The surface this binder covers centers on a short helix of a restriction endonuclease from Oscillospiraceae, along with the strands beside it and a neighboring loop rich in basic residues. The binder is a 63-residue miniprotein. Every structure and binding outcome here is a computed prediction, with no measurement behind it.

Target sequence: MEDLKNTVAELENEHNREKQIKLLQKISELLITDYAINACGVVIEPLWVEAYYFHKGKFEDFNDHRKSKQKDGFGKLYLHTEKKISQSNRLGGVDIVMSLGDYYLSFLIKNSLIGGKFCKQVELNAILSQKEYSFENPDNVLVELKRNHKVFFTKRIGLTKESFKDENLAALPIDLLKNYPFKFKERTAFEYIEEYRKTHCESECIKECKNILGYVPKKFFNLP

Starting binder: MKIFSGTEDGKLYFFIFFDKGNSSSLPTPVIFPDYDEDLSEEELDKLMEKELKKVEKIAKKLQ

At the start, the binder lays Phe4, Phe15 and Phe17 across the target helix running from Gln121 to Lys131, while acidic residues on its own helix face the target's Lys83 and Arg90. Each round makes one or more swaps in the baseline, the best design so far.

Which way does predicted affinity move with Glu8Gln? Downward. Glu8, on the binder's first strand, hydrogen-bonds to the backbone of the target's Gln121 and Val122. Glutamine keeps the first bond but trades the second for one to the target's Lys110 backbone. A charged carboxylate probably suits this spot better than a neutral amide of similar size.

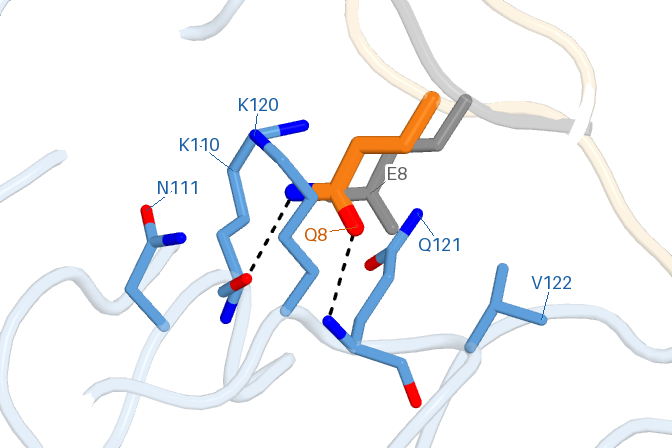
Glu8Gln near the target's Lys110, Gln121 and Val122, with the old side chain gray, the new one orange and target residues blue. Throughout, dashed lines are the polar contacts of just the one model drawn; only those that persist from model to model count as bonds in the text.

Is Leu26Phe predicted to be beneficial, detrimental or neutral? Beneficial. In a binder loop, Leu26 rests on the target's Ile114 and Lys117. Phenylalanine keeps both and also reaches Cys119, Glu123 and Ile127, so the broader ring seems to fill this largely nonpolar patch more completely. Phe26 joins the baseline.

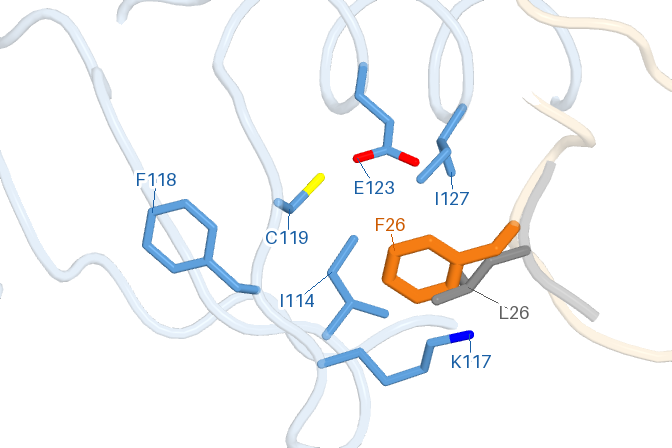
Leu26Phe among the target's Ile114, Lys117, Cys119, Glu123 and Ile127.

Does Glu8Phe make a better binder in the model? No, a worse one. The ring cannot replace glutamate's hydrogen bonds and only grazes the target's Asn111, Lys120 and Val122. Next door, the binder's Asp9 loses its salt bridge to Lys120.

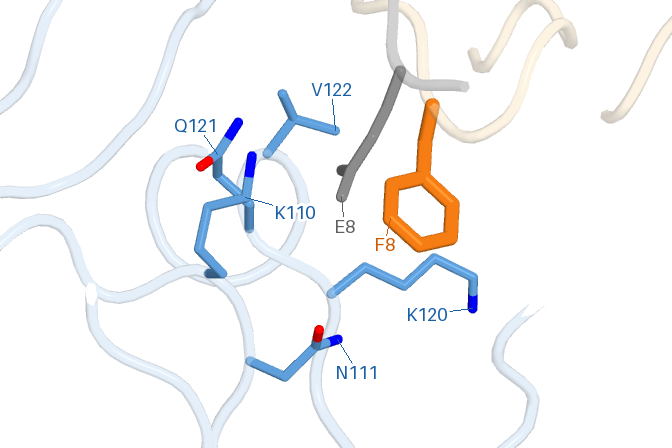
Glu8Phe beside the target's Asn111, Lys120 and Val122.

How is binding expected to shift with Glu41Trp? It would likely weaken. Glu41, on the binder's helix, forms a salt bridge with the target's Arg90. Tryptophan lies against Arg90 and the target's Glu82 but offers no charge, and the binder's Asp45 lets go of the target's Lys83. The new packing apparently fails to repay the lost ion pairs.

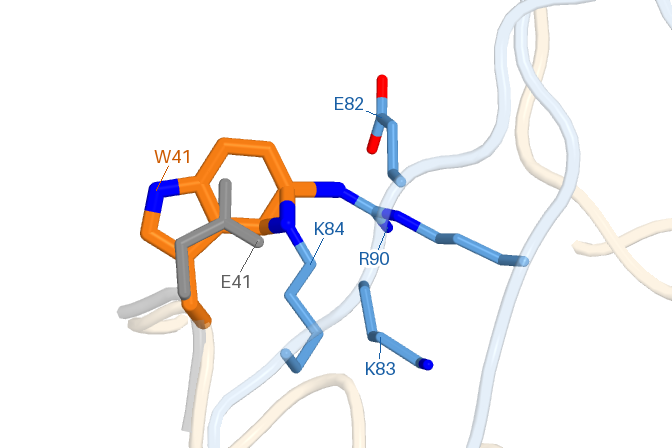
Glu41Trp with the target's Glu82, Lys83 and Arg90.

Can Glu8Arg out-bind the baseline in the prediction? No, it falls far short. Arginine touches only the target's Val122 and loses both backbone hydrogen bonds, while the binder's Asp9 and Tyr13 part from the target's Lys120. A hydrogen-bond donor with a positive charge is probably a poor match for a site that welcomes an acceptor.

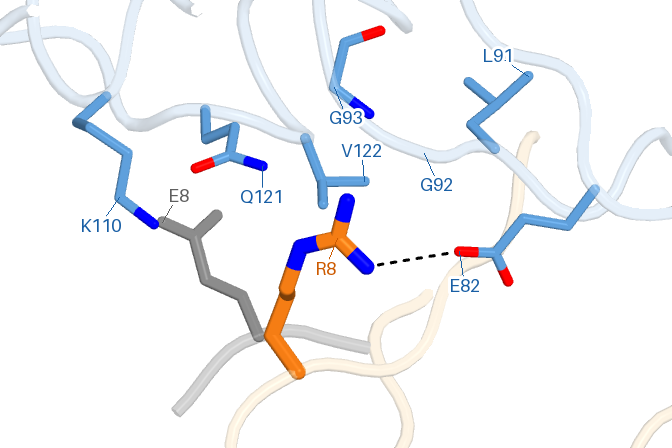
Glu8Arg near the target's Lys110, Gln121 and Val122.

Where does computed affinity go with Glu8Ala? Sharply downward. Alanine just brushes the target's Val122, and the binder's Asp9 again loses its salt bridge. Since a small side chain also does badly, bulk alone cannot account for the earlier losses at this position. The missing carboxylate is the likelier common cause.

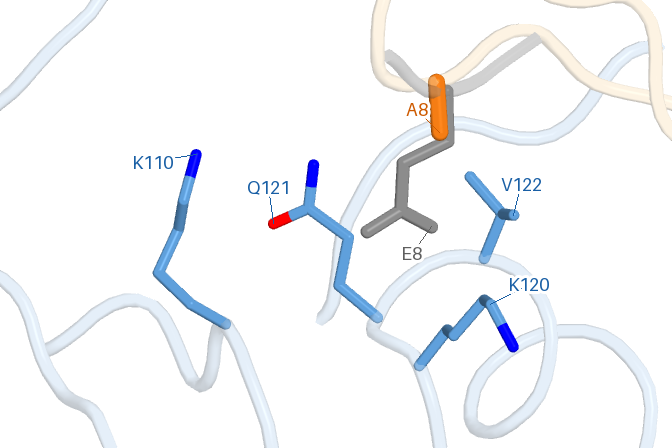
Glu8Ala beside the target's Lys120, Gln121 and Val122.

Which label fits the predicted effect of Asp45His: beneficial, detrimental or neutral? Detrimental. From the binder's helix, Asp45 pairs with both Lys83 and Arg90 of the target. Histidine, usually uncharged, instead hydrogen-bonds to the target's Lys84 backbone and leans on Ile85, and the binder's Leu44 slips off Arg90. This basic loop appears to prefer an acidic partner.

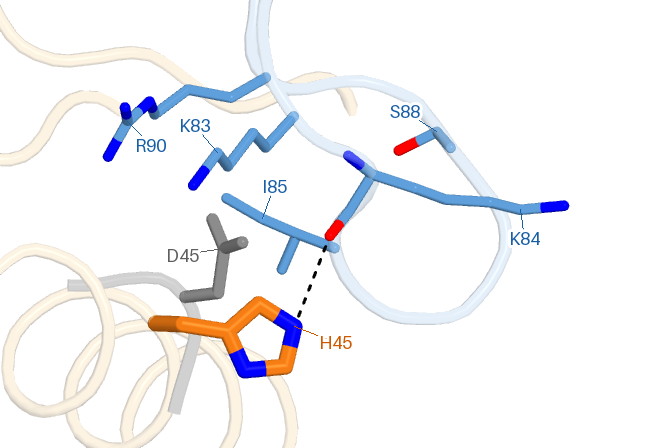
Asp45His with the target's Lys83, Lys84, Ile85 and Arg90.

Does Asp9Ser/Phe15Gln/Phe17Leu improve predicted binding? No, it makes it much worse, and the model cannot place the binder with confidence. The swaps remove a loop charge that pairs with the target's Lys120 and two second-strand rings that cover its Val122, Glu123, Ala126, Ile127 and Gln130. Losing that cover is a plausible cause, but the three effects cannot be separated.

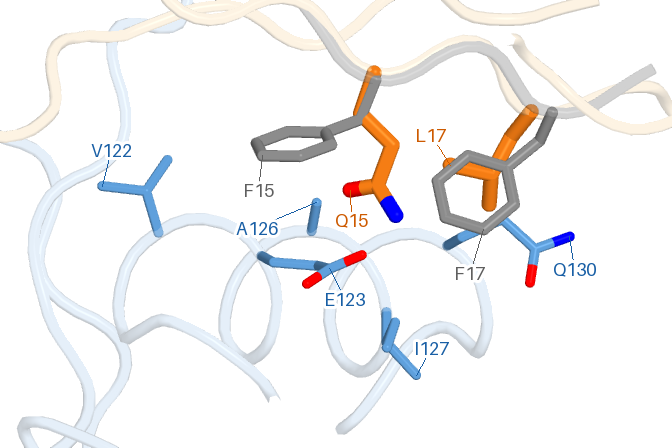
Phe15Gln and Phe17Leu, laid onto the earlier design's pose, by the target's Val122, Ala126, Ile127 and Gln130.

What would Phe4Ile/Thr7Trp/Pro27Lys do to modelled binding? It would probably weaken greatly, and no reliable bound arrangement emerges. In the baseline, the binder's Phe4 sits against the target's Leu91, Ala126, Ser129 and Gln130, its Pro27 meets Glu123 and Ile127, and its Thr7 makes only glancing contact. Lost packing or crowding by tryptophan could each contribute.

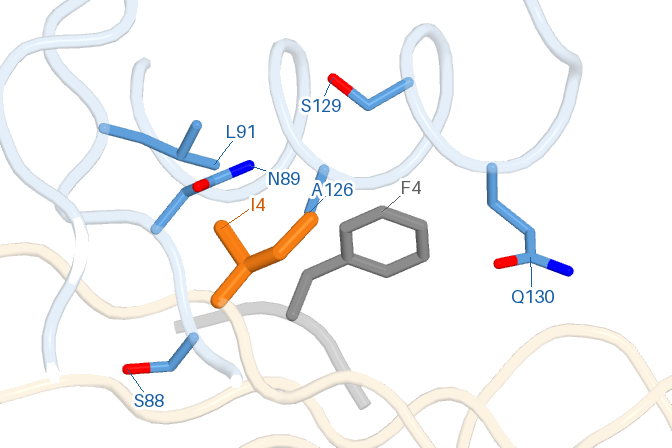
Phe4Ile near the target's Leu91, Ala126, Ser129 and Gln130.

Is Ser5Pro predicted to out-bind the baseline? No, it falls short. Ser5, on the binder's first strand, makes a backbone-to-backbone hydrogen bond with the target's Leu91. Here proline holds no lasting contact, and the binder's Phe4 also leaves Leu91. Losing this attachment may outweigh the contacts gained elsewhere.

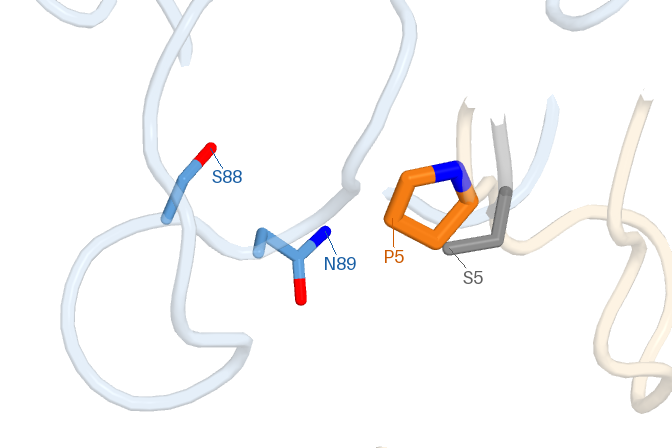
Ser5Pro beside the target's Ser88 and Asn89.

In which direction does Asp9Lys take predicted affinity? Downward. Lysine in this binder loop lies against the target's Lys183 and Phe184 but gives up the salt bridge to Lys120. The binder's Glu8 also loses its bond to the target's Val122 backbone. A positive charge near two target lysines probably unsettles this corner.

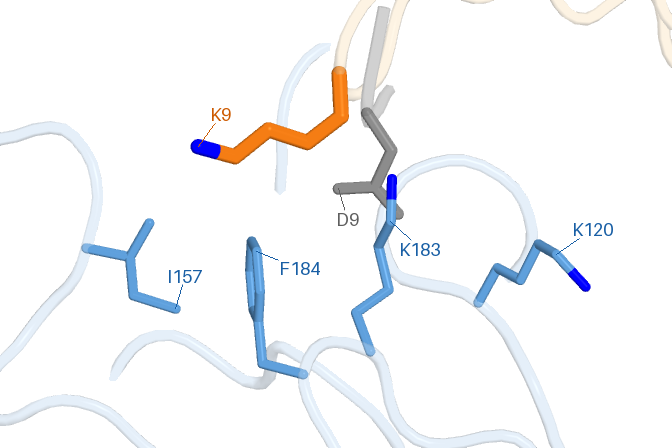
Asp9Lys with the target's Lys120, Lys183 and Phe184.

Does Ser25Pro come out beneficial, detrimental or neutral in the model? Beneficial. The binder's Ser25 only skims the target, whereas proline settles against the target's Val42. The binder's Phe26 adds contact with the target's Phe118, and its Met48 returns to Arg90. Proline may stiffen the loop in a shape that presents Phe26 well. Pro25 is carried forward.

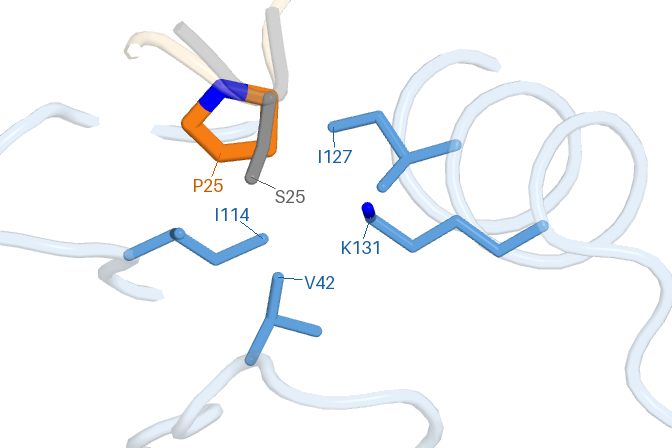
Ser25Pro near the target's Val42, Ile127 and Lys131.

Does Thr7Val/Phe15Tyr/Phe17Lys give a better predicted binder? No, a far worse one. The binder's position 7 remains marginal, Tyr15 loses the target's Glu123, and Lys17 keeps Gln130 while leaving Ala126 and Ile127. Reduced nonpolar cover of the target helix is a reasonable explanation, though no single swap can be blamed.

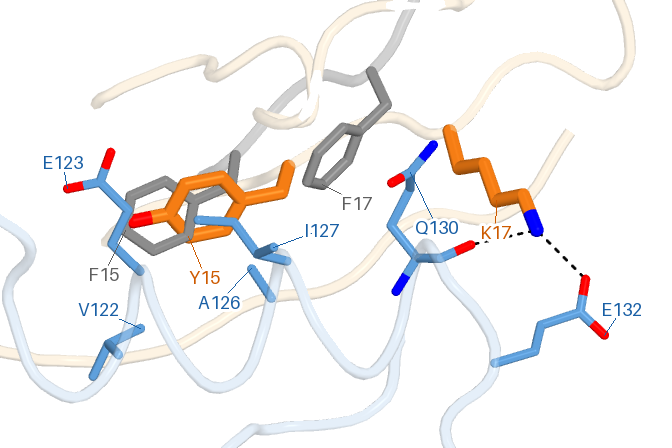
Phe15Tyr and Phe17Lys over the target's Val122, Glu123, Ala126, Ile127 and Gln130.

How would predicted binding respond to Lys2Asp/Glu8Ala/Met48Glu? It would likely weaken a great deal. The binder's position 2 switches its salt bridge from the target's Glu132 to Lys84, and Glu48 forms one with Arg90. Ala8, however, lacks the backbone hydrogen bonds, and the binder's Asp45 loses the target's Lys83. Glu8Ala was very costly alone, so it may explain much of this result.

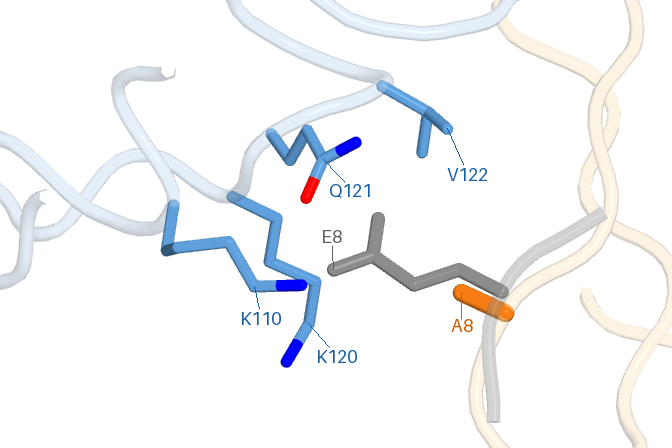
Glu8Ala near the target's Lys110, Lys120, Gln121 and Val122.

Can Gly6Leu beat the baseline on computed binding? No, it falls well short. Gly6, on the binder's first strand, lies close to the target's Arg90, Leu91 and Val122 with little contact. Leucine presses on Val122, but the binder's Glu8 loses both backbone hydrogen bonds. The added side chain seems to wedge the strand out of position.

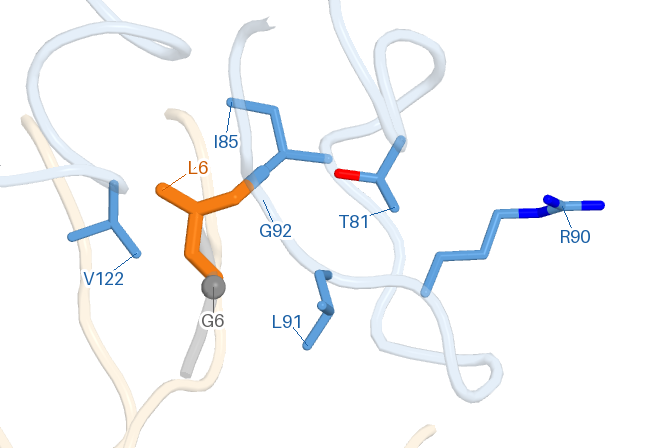
Gly6Leu among the target's Arg90, Leu91 and Val122.

Which way does expected affinity move with Ser5Pro/Thr28Asn/Phe32Ser? Upward. This time the binder's Pro5 rests on the target's Ser88 and keeps the backbone bond to Leu91, presumably through its carbonyl, since proline has no amide hydrogen. Binder positions 28 and 32 have no lasting target contact before or after, and Pro25 leaves the target's Val42. Ser5Pro alone lost ground on an earlier baseline, so the contacts do not fully explain the gain, and credit belongs to the combination. All three swaps are kept.

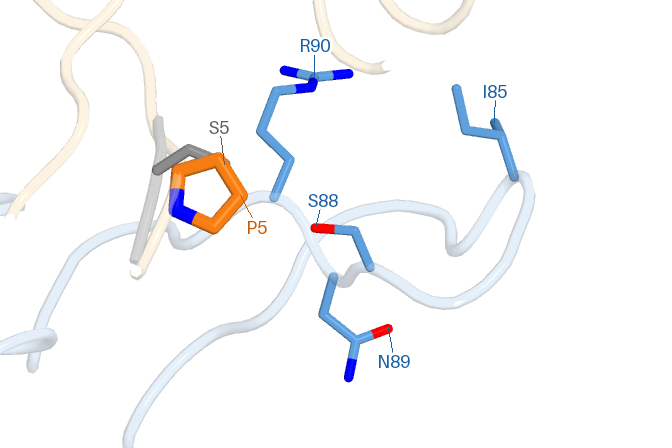
Ser5Pro beside the target's Ser88, Asn89 and Arg90.

This design is the best overall, with a confidently modelled interface and far better predicted binding than the start. It carries Ser5Pro/Ser25Pro/Leu26Phe/Thr28Asn/Phe32Ser.

Final binder: MKIFPGTEDGKLYFFIFFDKGNSSPFPNPVISPDYDEDLSEEELDKLMEKELKKVEKIAKKLQ

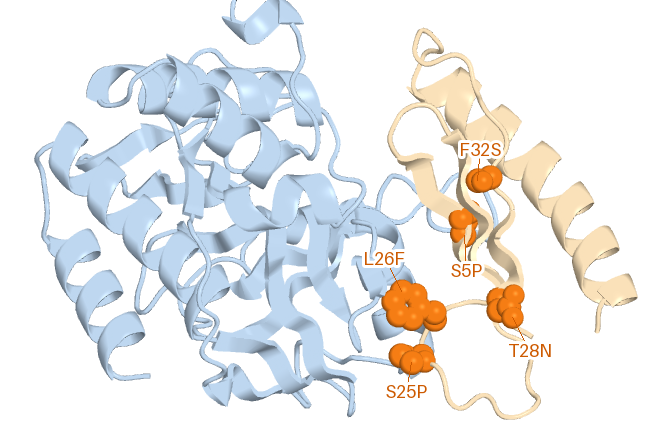
The final complex, with the target pale blue, the binder pale orange and the side chains that differ from the start as orange spheres.

The predictions favor nonpolar cover of the target's helix and the strands beside it. Phenylalanine at binder position 26, next to Pro25, spans the target's Ile114, Cys119 and Ile127. The binder's Phe4, Phe15, Phe17 and Pro27 also look worth keeping, although they were changed only in groups.

Around that core, the predictions favor acidic binder residues: Glu8 for the backbone of the target's Gln121 and Val122, Asp9 near its Lys120 and Lys183, and Glu41 and Asp45 facing its Arg90. The binder's first strand does best with glycine at position 6 and a backbone hydrogen bond from position 5 to the target's Leu91. The changes to avoid are neutralizing or reversing those acids, crowding that strand, and trading the central rings for smaller or more polar side chains.